Researcher: The target is a DUF2528 family protein from Enterobacterales: MPNIKRYEIDYDWKANVTVEIDHDIVTDDALHELNNFWSNAEWRVEQHDGVLNAVLKMLAREIIFIQFTAGYTIDGLIKQFDWDSGNGQEGWPPMDGSHGIKIIDTEDLDIDYDDMSIKVKAVPQAA

The starting antibody Fv, numbered sequentially along each chain, is: VH: QVQLVQSGAEVKKPGASVKVSCKAFGYTFTDYLIHWVRQAPGQGLEWVGWIRADDGSTNYAQKFQGRVTMTRDTSISTAYMELSRLRSDDTAVYYCARSTLIHYYFDIWGQGTMVTVSS VL: DIQMTQSPSSVSASVGDRVTIACRASESVGKNLNWYQQRPGKAPQLLIYAASTLHSGVPSRFSGSGSGTDFTLTINSLQPEDFATYYCQQDLKYPLTFGGGTKLEIK

The two are predicted to dock like this:
Amino acid sequence: MPNIKRYEIDYDWKANVTVEIDHDIVTDDALHELNNFWSNAEWRVEQHDGVLNAVLKMLAREIIFIQFTAGYTIDGLIKQFDWDSGNGQEGWPPMDGSHGIKIIDTEDLDIDYDDMSIKVKAVPQAA
Amino acid sequence: QVQLVQSGAEVKKPGASVKVSCKAFGYTFTDYLIHWVRQAPGQGLEWVGWIRADDGSTNYAQKFQGRVTMTRDTSISTAYMELSRLRSDDTAVYYCARSTLIHYYFDIWGQGTMVTVSS
Amino acid sequence: DIQMTQSPSSVSASVGDRVTIACRASESVGKNLNWYQQRPGKAPQLLIYAASTLHSGVPSRFSGSGSGTDFTLTINSLQPEDFATYYCQQDLKYPLTFGGGTKLEIK
């Protein structure tokens, strides 16, 4: 049987990303290779209790950003990681499962008026 | 046989609400999305939104945000769409339709529910 | 929103004719384009998904082509049961959007 696990990454109840990882393909070495593409890789491993968590959080951040600006369907989002079509996100493999990572679902960031507060501020008096 | 069966026609006055049901048969309800698509008389098709049957999460077209509520009852494999503060231009046939969680082409459609909003 | 424009809005043809229906997207949708047939008084039915993939049970006289912004549905030997309205639909971005439809009338 494939060694597939599903991970849900929750951004403070405001956004959510679900991915599946095939750990027979995405080994610890593969995770470190992904993490090492960007600077401060060792710090992220320490900060996030391991390379898997570091990679998952970086991926979720990328996906949340894409969806905030573009609003793709899940298939549309997967296609933004498709290098063969001329797309692709630098540092990331395809997200259709062919390289062991598959995007399953997102709950996209919603800017809620109820999370806003308004304060009236005094206008400084000129001297 | 895979099918979606909807509740019957509704006649409403402006300002009222309507709740349309969509019951799934012949497949695992919780594996799919249920979309709602409407069609005004003599007009084209308009996407309203979807509900994910397993967890009840939703995605609504911005045009309907604040007026539409989609729910489901997994024990009876039924999805619901409620549209509030009805106006005459909400008069349409409302269809439910199924897609996979990832690919949003609609392989099974309900028969449609006519909702008429008139004074 | 991605606007989908269909042409022509209506067409008359005879049984046995080859009919071509066009769909244009206001921005690239890649191959995220689906086609539906709606017979009078009936719900739409899926014909083609992913621009060119024929849905199970759909006759081989139907075909789809195109990518990006320009798409075509072709019916190669028109039959009496093909009298219907045809819609394209993109599933790349929210909101999902449909073309305005092409009504096919048989002479």

Modeller: The structures and outcomes here are computed rather than measured, with binding effects predicted from modelled interfaces.

Researcher: With H: and L: marking the antibody's heavy and light chains, and target residues left unprefixed, what does L:Y94M in CDR-L3 do?

Modeller: It ranks lower, so the starting design remains the parent, the best design so far. L:Tyr94 makes a backbone hydrogen bond with Gly71 and rests against Tyr72 and Thr73. Methionine keeps the bond but loses the packing, which suggests that the broad ring suits this target loop better than a slender side chain.

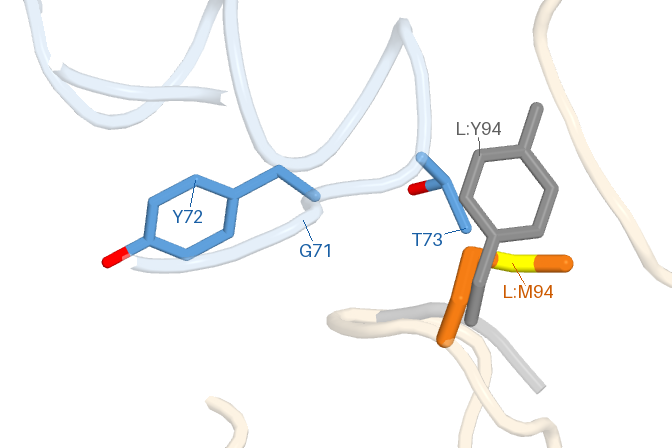
L:Y94M beside Gly71, Tyr72 and Thr73, with the old side chain gray, the new one orange and target residues blue. Throughout, dashed lines are the polar contacts of just the one model drawn; the text follows the consensus of the predictions, so the two can differ.

Researcher: What about H:I102L in CDR-H3?

Modeller: It ranks about level with the parent and is not kept. Leucine lies against Ile74 and Asp75 as isoleucine does. The backbone hydrogen bond with Asp75 disappears, at no evident cost.

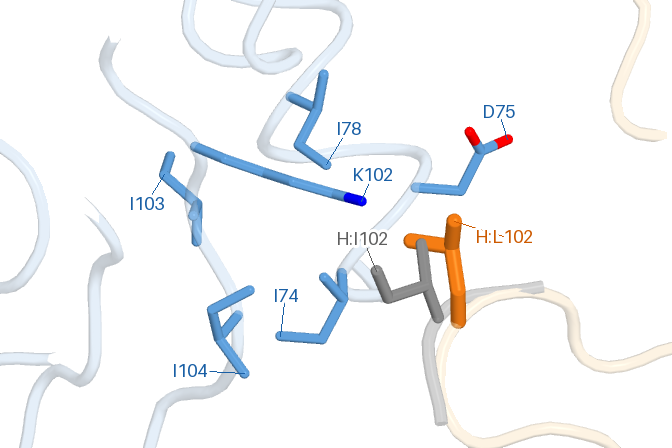
H:I102L near target Ile74 and Asp75.

Researcher: And a small polar residue there, H:I102S?

Modeller: Again the ranking hardly moves, and isoleucine stays. Serine gives up the packing against Asp75 but retains the backbone bond and the Ile74 contact. A hydrophobic side chain seems dispensable here.

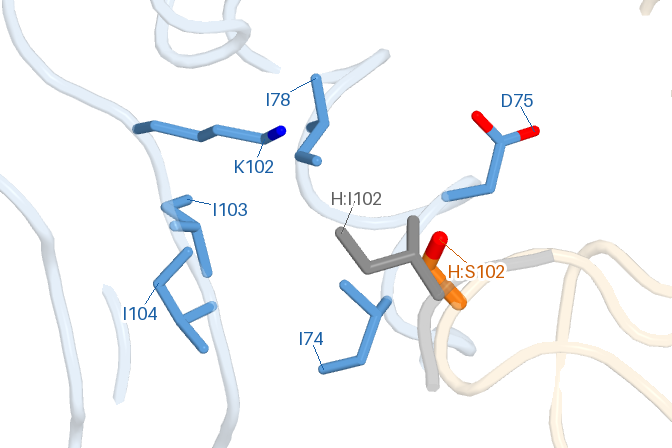
H:I102S near target Ile74 and Asp75.

Researcher: How do L:D91S and L:Y94H fare together in CDR-L3?

Modeller: The variant ranks far lower and is dropped. In the parent, these positions make backbone-mediated hydrogen bonds to Thr73 and Gly71, respectively, and L:Tyr94 adds its packing. The variant has no reliable predicted placement on the target, so its contacts are unknown, and neither substitution can be blamed alone.

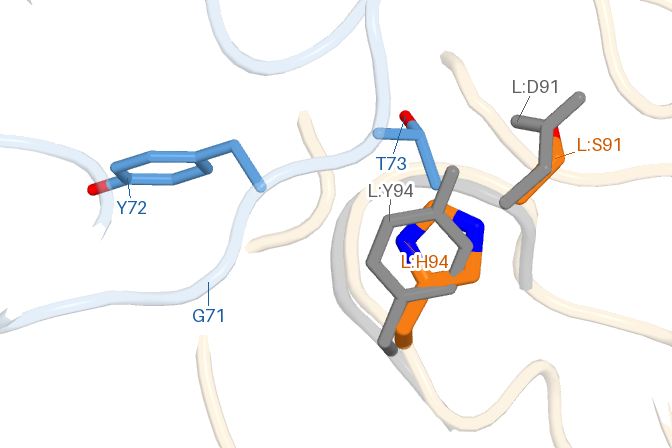
L:D91S and L:Y94H laid onto the parent's pose, beside target Gly71, Tyr72 and Thr73.

Researcher: What does L:L92Q do in the same loop?

Modeller: It also ranks far lower, so leucine remains. L:Leu92 sits against Tyr72 and Gly76 and forms backbone hydrogen bonds with Thr73. With glutamine, the modelled binding arrangement is uncertain. Leucine's nonpolar packing may help hold the backbone where it can make those bonds.

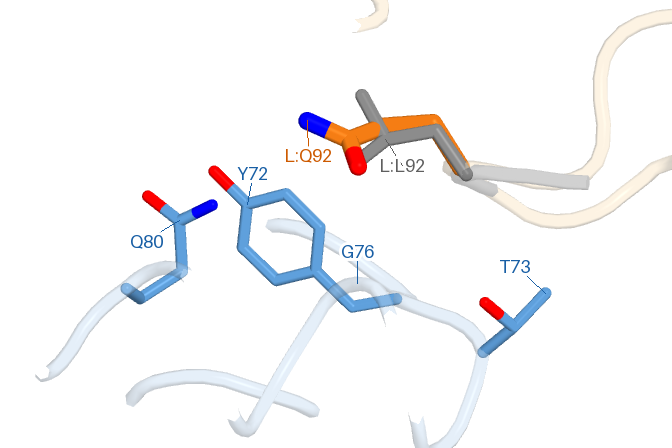
L:L92Q among target Tyr72, Thr73 and Gly76.

Researcher: And L:N32E in CDR-L1?

Modeller: This falls far below the parent and is discarded. L:Asn32 hydrogen-bonds to both Asp75 and Lys79, as a neutral amide can donate and accept. Glutamate might be repelled by Asp75, although the variant's pose is too doubtful to show that.

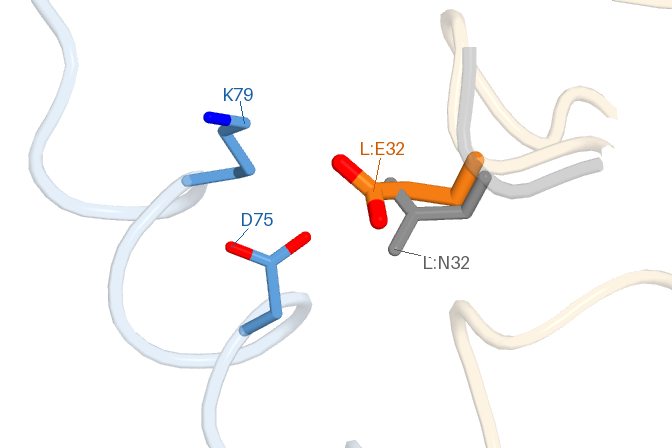
L:N32E beside target Asp75 and Lys79.

Researcher: Back in CDR-H3, what happens with H:L101Y?

Modeller: The ranking is essentially unchanged, and the parent stands. Leucine and tyrosine both merely graze Ile74, so the ring appears to find little to engage.

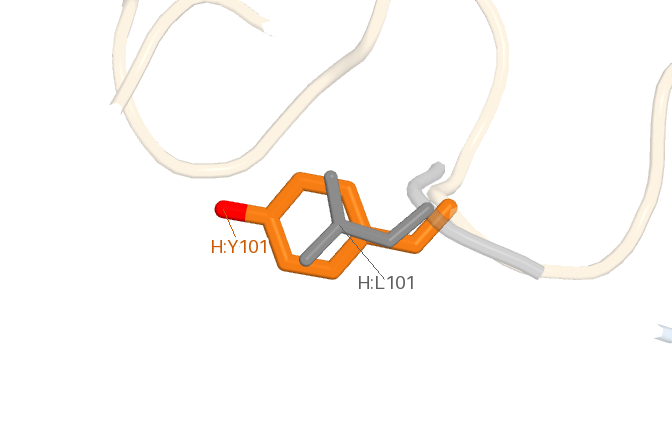
H:L101Y, with no target residue close enough to be drawn.

Researcher: What about tyrosine one position along, H:I102Y?

Modeller: That ranks lower and is set aside. Tyrosine preserves the Ile74 contact and the backbone bond with Asp75, but trades packing against Asp75 for Lys102 and Ile104 on a target strand. The contacts do not clearly explain the loss, since serine gives up the same Asp75 packing without penalty. The rigid ring may fit awkwardly.

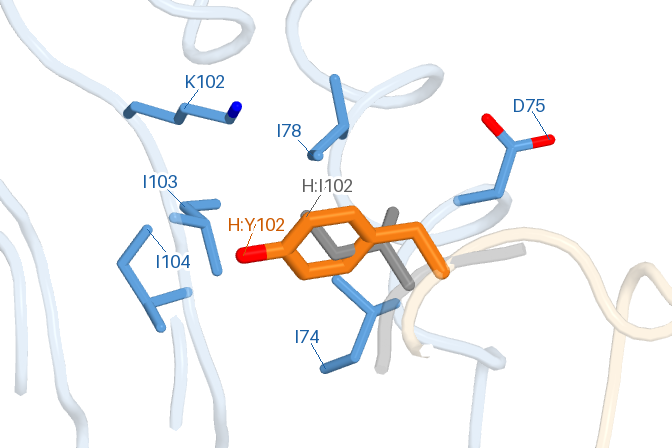
H:I102Y among target Ile74, Asp75, Lys102 and Ile104.

Researcher: What comes of pairing H:D55R in CDR-H2 with H:L101I in CDR-H3?

Modeller: The pair ranks higher, and this variant becomes the parent. H:Asp55 sits close to the similarly charged Asp105, whereas arginine forms salt bridges with Asp105 and Glu107 and lies along Glu107. H:Ile101 only brushes Ile74 and Asp105. Elsewhere, H:Ser57 gains a hydrogen bond to Glu107, and H:Arg52 is no longer close to the positive Arg6. Turning repulsion into attraction at this acidic strand is the likely explanation, though no variant separates the two substitutions.

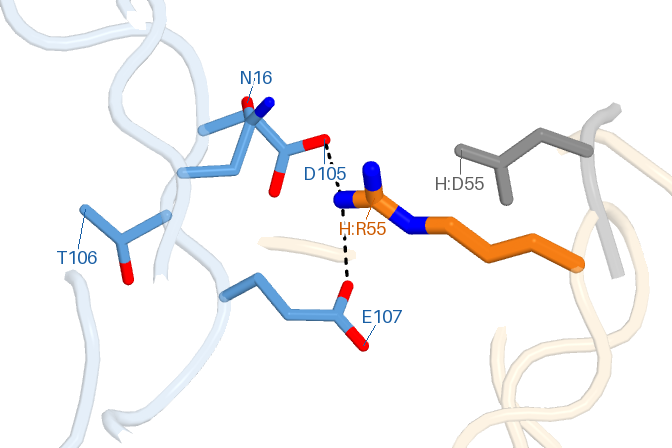
H:D55R beside target Asp105, Thr106 and Glu107.

Researcher: On that parent, how about H:I102H with L:D91T?

Modeller: Together they rank far lower, and neither is carried forward. The parent has H:Ile102 against Ile74 and Asp75, and a backbone hydrogen bond linking L:Asp91 to Thr73. The variant cannot be placed with confidence. Both variants that replace L:Asp91 fall steeply, which hints that it matters, but each carries another substitution.

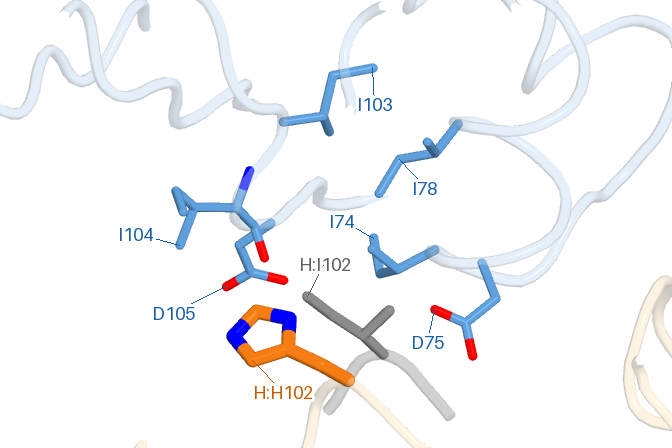
H:I102H near target Ile74, Asp75 and Ile78.

Researcher: How does H:I102Y behave in this background?

Modeller: Once more it ranks lower, leaving the parent in place. Tyrosine keeps Ile74, exchanges Asp75 packing for Ile104, and makes a backbone bond with Asp75 that this parent lacks. Meanwhile H:Ser57 loses its bond to Glu107, so accommodating the ring may shift other parts of the interface.

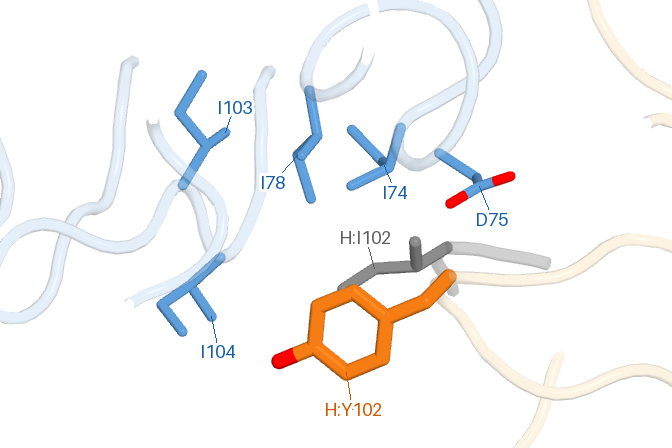
H:I102Y near target Ile74, Asp75 and Ile104.

Researcher: What does H:R52K do in CDR-H2?

Modeller: It ranks higher and joins H:D55R and H:L101I in the parent. H:Arg52 forms a salt bridge with Asp105. Lysine keeps that, adds a salt bridge and packing with Glu107, and hydrogen-bonds to the backbone of Thr106. H:Arg55 switches from Asp105 to Glu8, and H:Ile101 settles against Asp105. Since the charge is unchanged, the gain probably comes from geometry, with lysine's compact tip fitting between the acidic side chains.

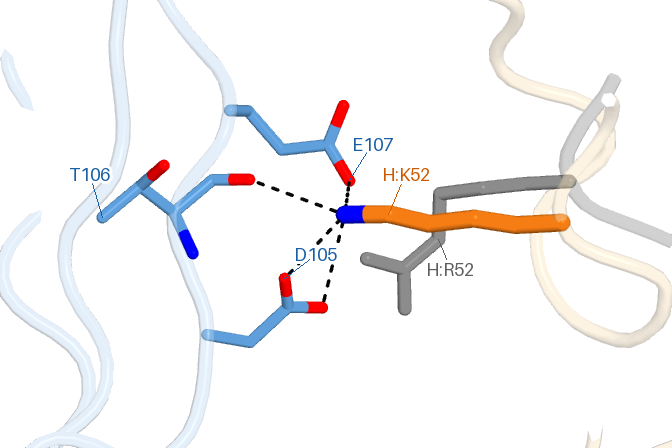
H:R52K beside target Asp105, Thr106 and Glu107.

Researcher: And the same exchange nearby, H:R55K?

Modeller: There is no appreciable change in rank, so arginine stays. H:Arg55 pairs with Glu8 and Glu107, while lysine pairs with Asp105 and Glu107 and loses the packing against Glu107. Positive charge seems to matter more here than which acid receives it.

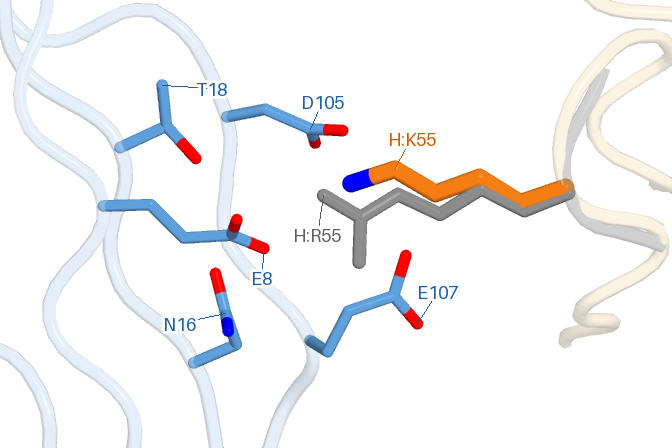
H:R55K among target Glu8, Asp105 and Glu107.

Researcher: What about H:I102R in CDR-H3?

Modeller: Arginine ranks higher and is carried into the parent. It keeps isoleucine's packing against Ile74 and Asp75, along with the Asp75 backbone bond present in this background. It also reaches Ile78 and forms a salt bridge with Asp75. A flexible stem ending in a positive charge plausibly suits this helix in a way that leucine, serine and tyrosine cannot, apparently outweighing the closeness of the target's positive Lys102.

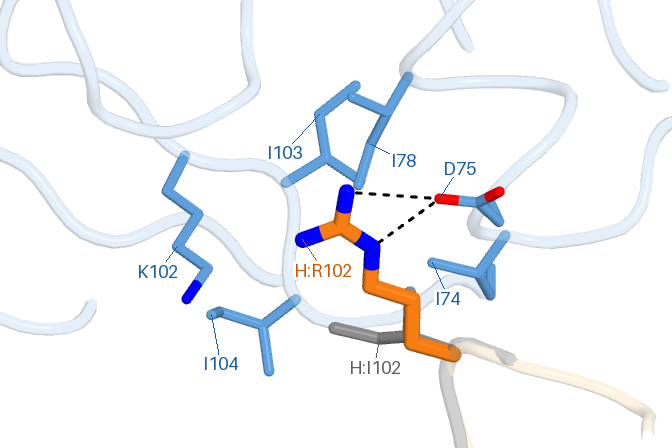
H:I102R among target Ile74, Asp75, Ile78 and Lys102.

Researcher: How does H:S57T in CDR-H2 compare?

Modeller: It roughly ties with the parent, which keeps serine. Either hydroxyl hydrogen-bonds to Glu107, and threonine's added packing against that residue brings no clear benefit.

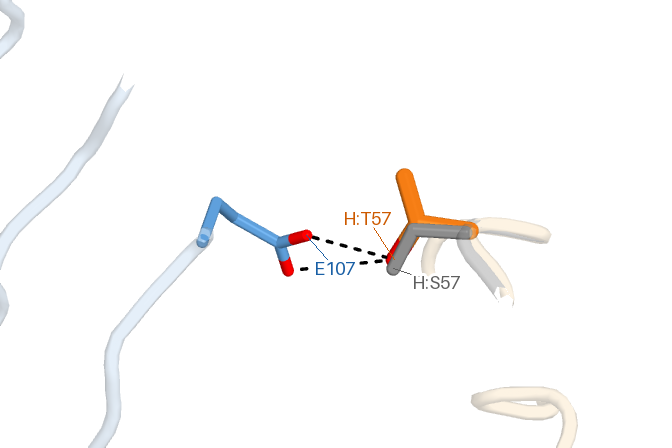
H:S57T beside target Glu107.

Researcher: What does H:R55K do with H:Arg102 present?

Modeller: It again comes out about even and is not adopted. As before, lysine swaps the Glu8 salt bridge for Asp105, and keeps the bridge to Glu107 without the packing.

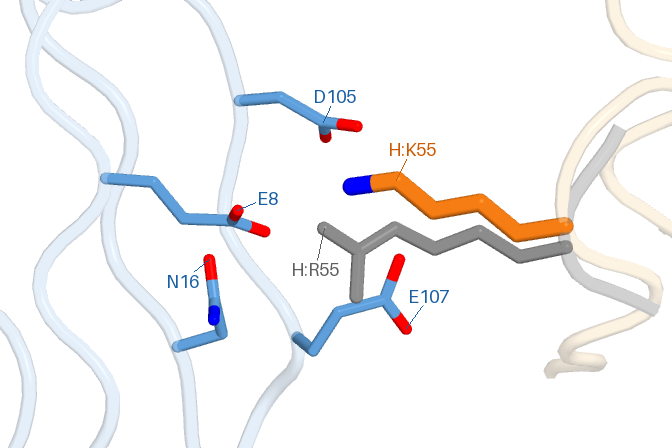
H:R55K near target Glu8, Asn16, Asp105 and Glu107.

Researcher: And L:N32R in CDR-L1?

Modeller: That variant ranks far lower, so asparagine is retained. Arginine replaces the hydrogen bonds to Asp75 and Lys79 with packing and a salt bridge to Asp75, but puts positive charge beside Lys79. H:Arg102 now sits near Lys79 too. Taken with L:N32E, this suggests that either charge meets a repelling neighbour here, while a neutral amide can serve both.

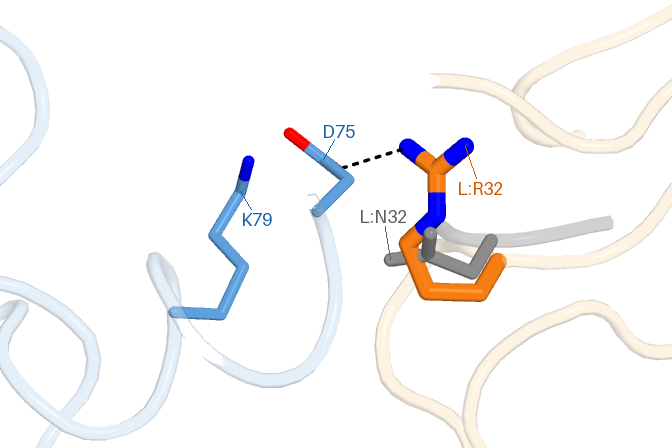
L:N32R beside target Asp75 and Lys79.

Researcher: Which design ranks highest overall?

Modeller: The one carrying H:R52K, H:D55R, H:L101I and H:I102R, with the light chain unchanged. It ranks far higher than the start, and its interface is predicted with confidence. Its sequence is: VH: QVQLVQSGAEVKKPGASVKVSCKAFGYTFTDYLIHWVRQAPGQGLEWVGWIKADRGSTNYAQKFQGRVTMTRDTSISTAYMELSRLRSDDTAVYYCARSTIRHYYFDIWGQGTMVTVSS VL: DIQMTQSPSSVSASVGDRVTIACRASESVGKNLNWYQQRPGKAPQLLIYAASTLHSGVPSRFSGSGSGTDFTLTINSLQPEDFATYYCQQDLKYPLTFGGGTKLEIK

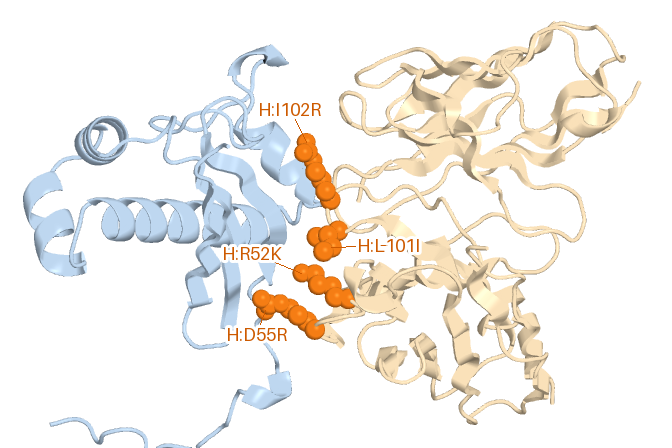
The whole final complex, with the target pale blue, the binder pale orange and side chains that differ from the start as orange spheres.

Researcher: What does this target want from a binder?

Modeller: The predictions favor positive charge facing the acidic patch of Glu8, Asp105 and Glu107: lysine at H:52 and either arginine or lysine at H:55, with serine or threonine at H:57 offering a hydrogen bond. At the helix bearing Ile74, Asp75 and Ile78, they favor arginine at H:102, tolerate isoleucine, leucine or serine, and disfavor tyrosine. H:101 appears more permissive.

Along the loop from Gly71 to Thr73, they favor keeping the backbone hydrogen bonds of CDR-L3, with nonpolar L:Leu92 and aromatic L:Tyr94 supplying the packing. Keeping L:Asp91 looks prudent, though the evidence comes only from paired substitutions. H:His103, H:Tyr104 and L:Lys93 also touch the target, but no variant tests them. L:32 is best left as neutral asparagine, since the largest predicted losses from single substitutions come from placing a charge there, between Asp75 and Lys79, or from putting polar glutamine at L:92.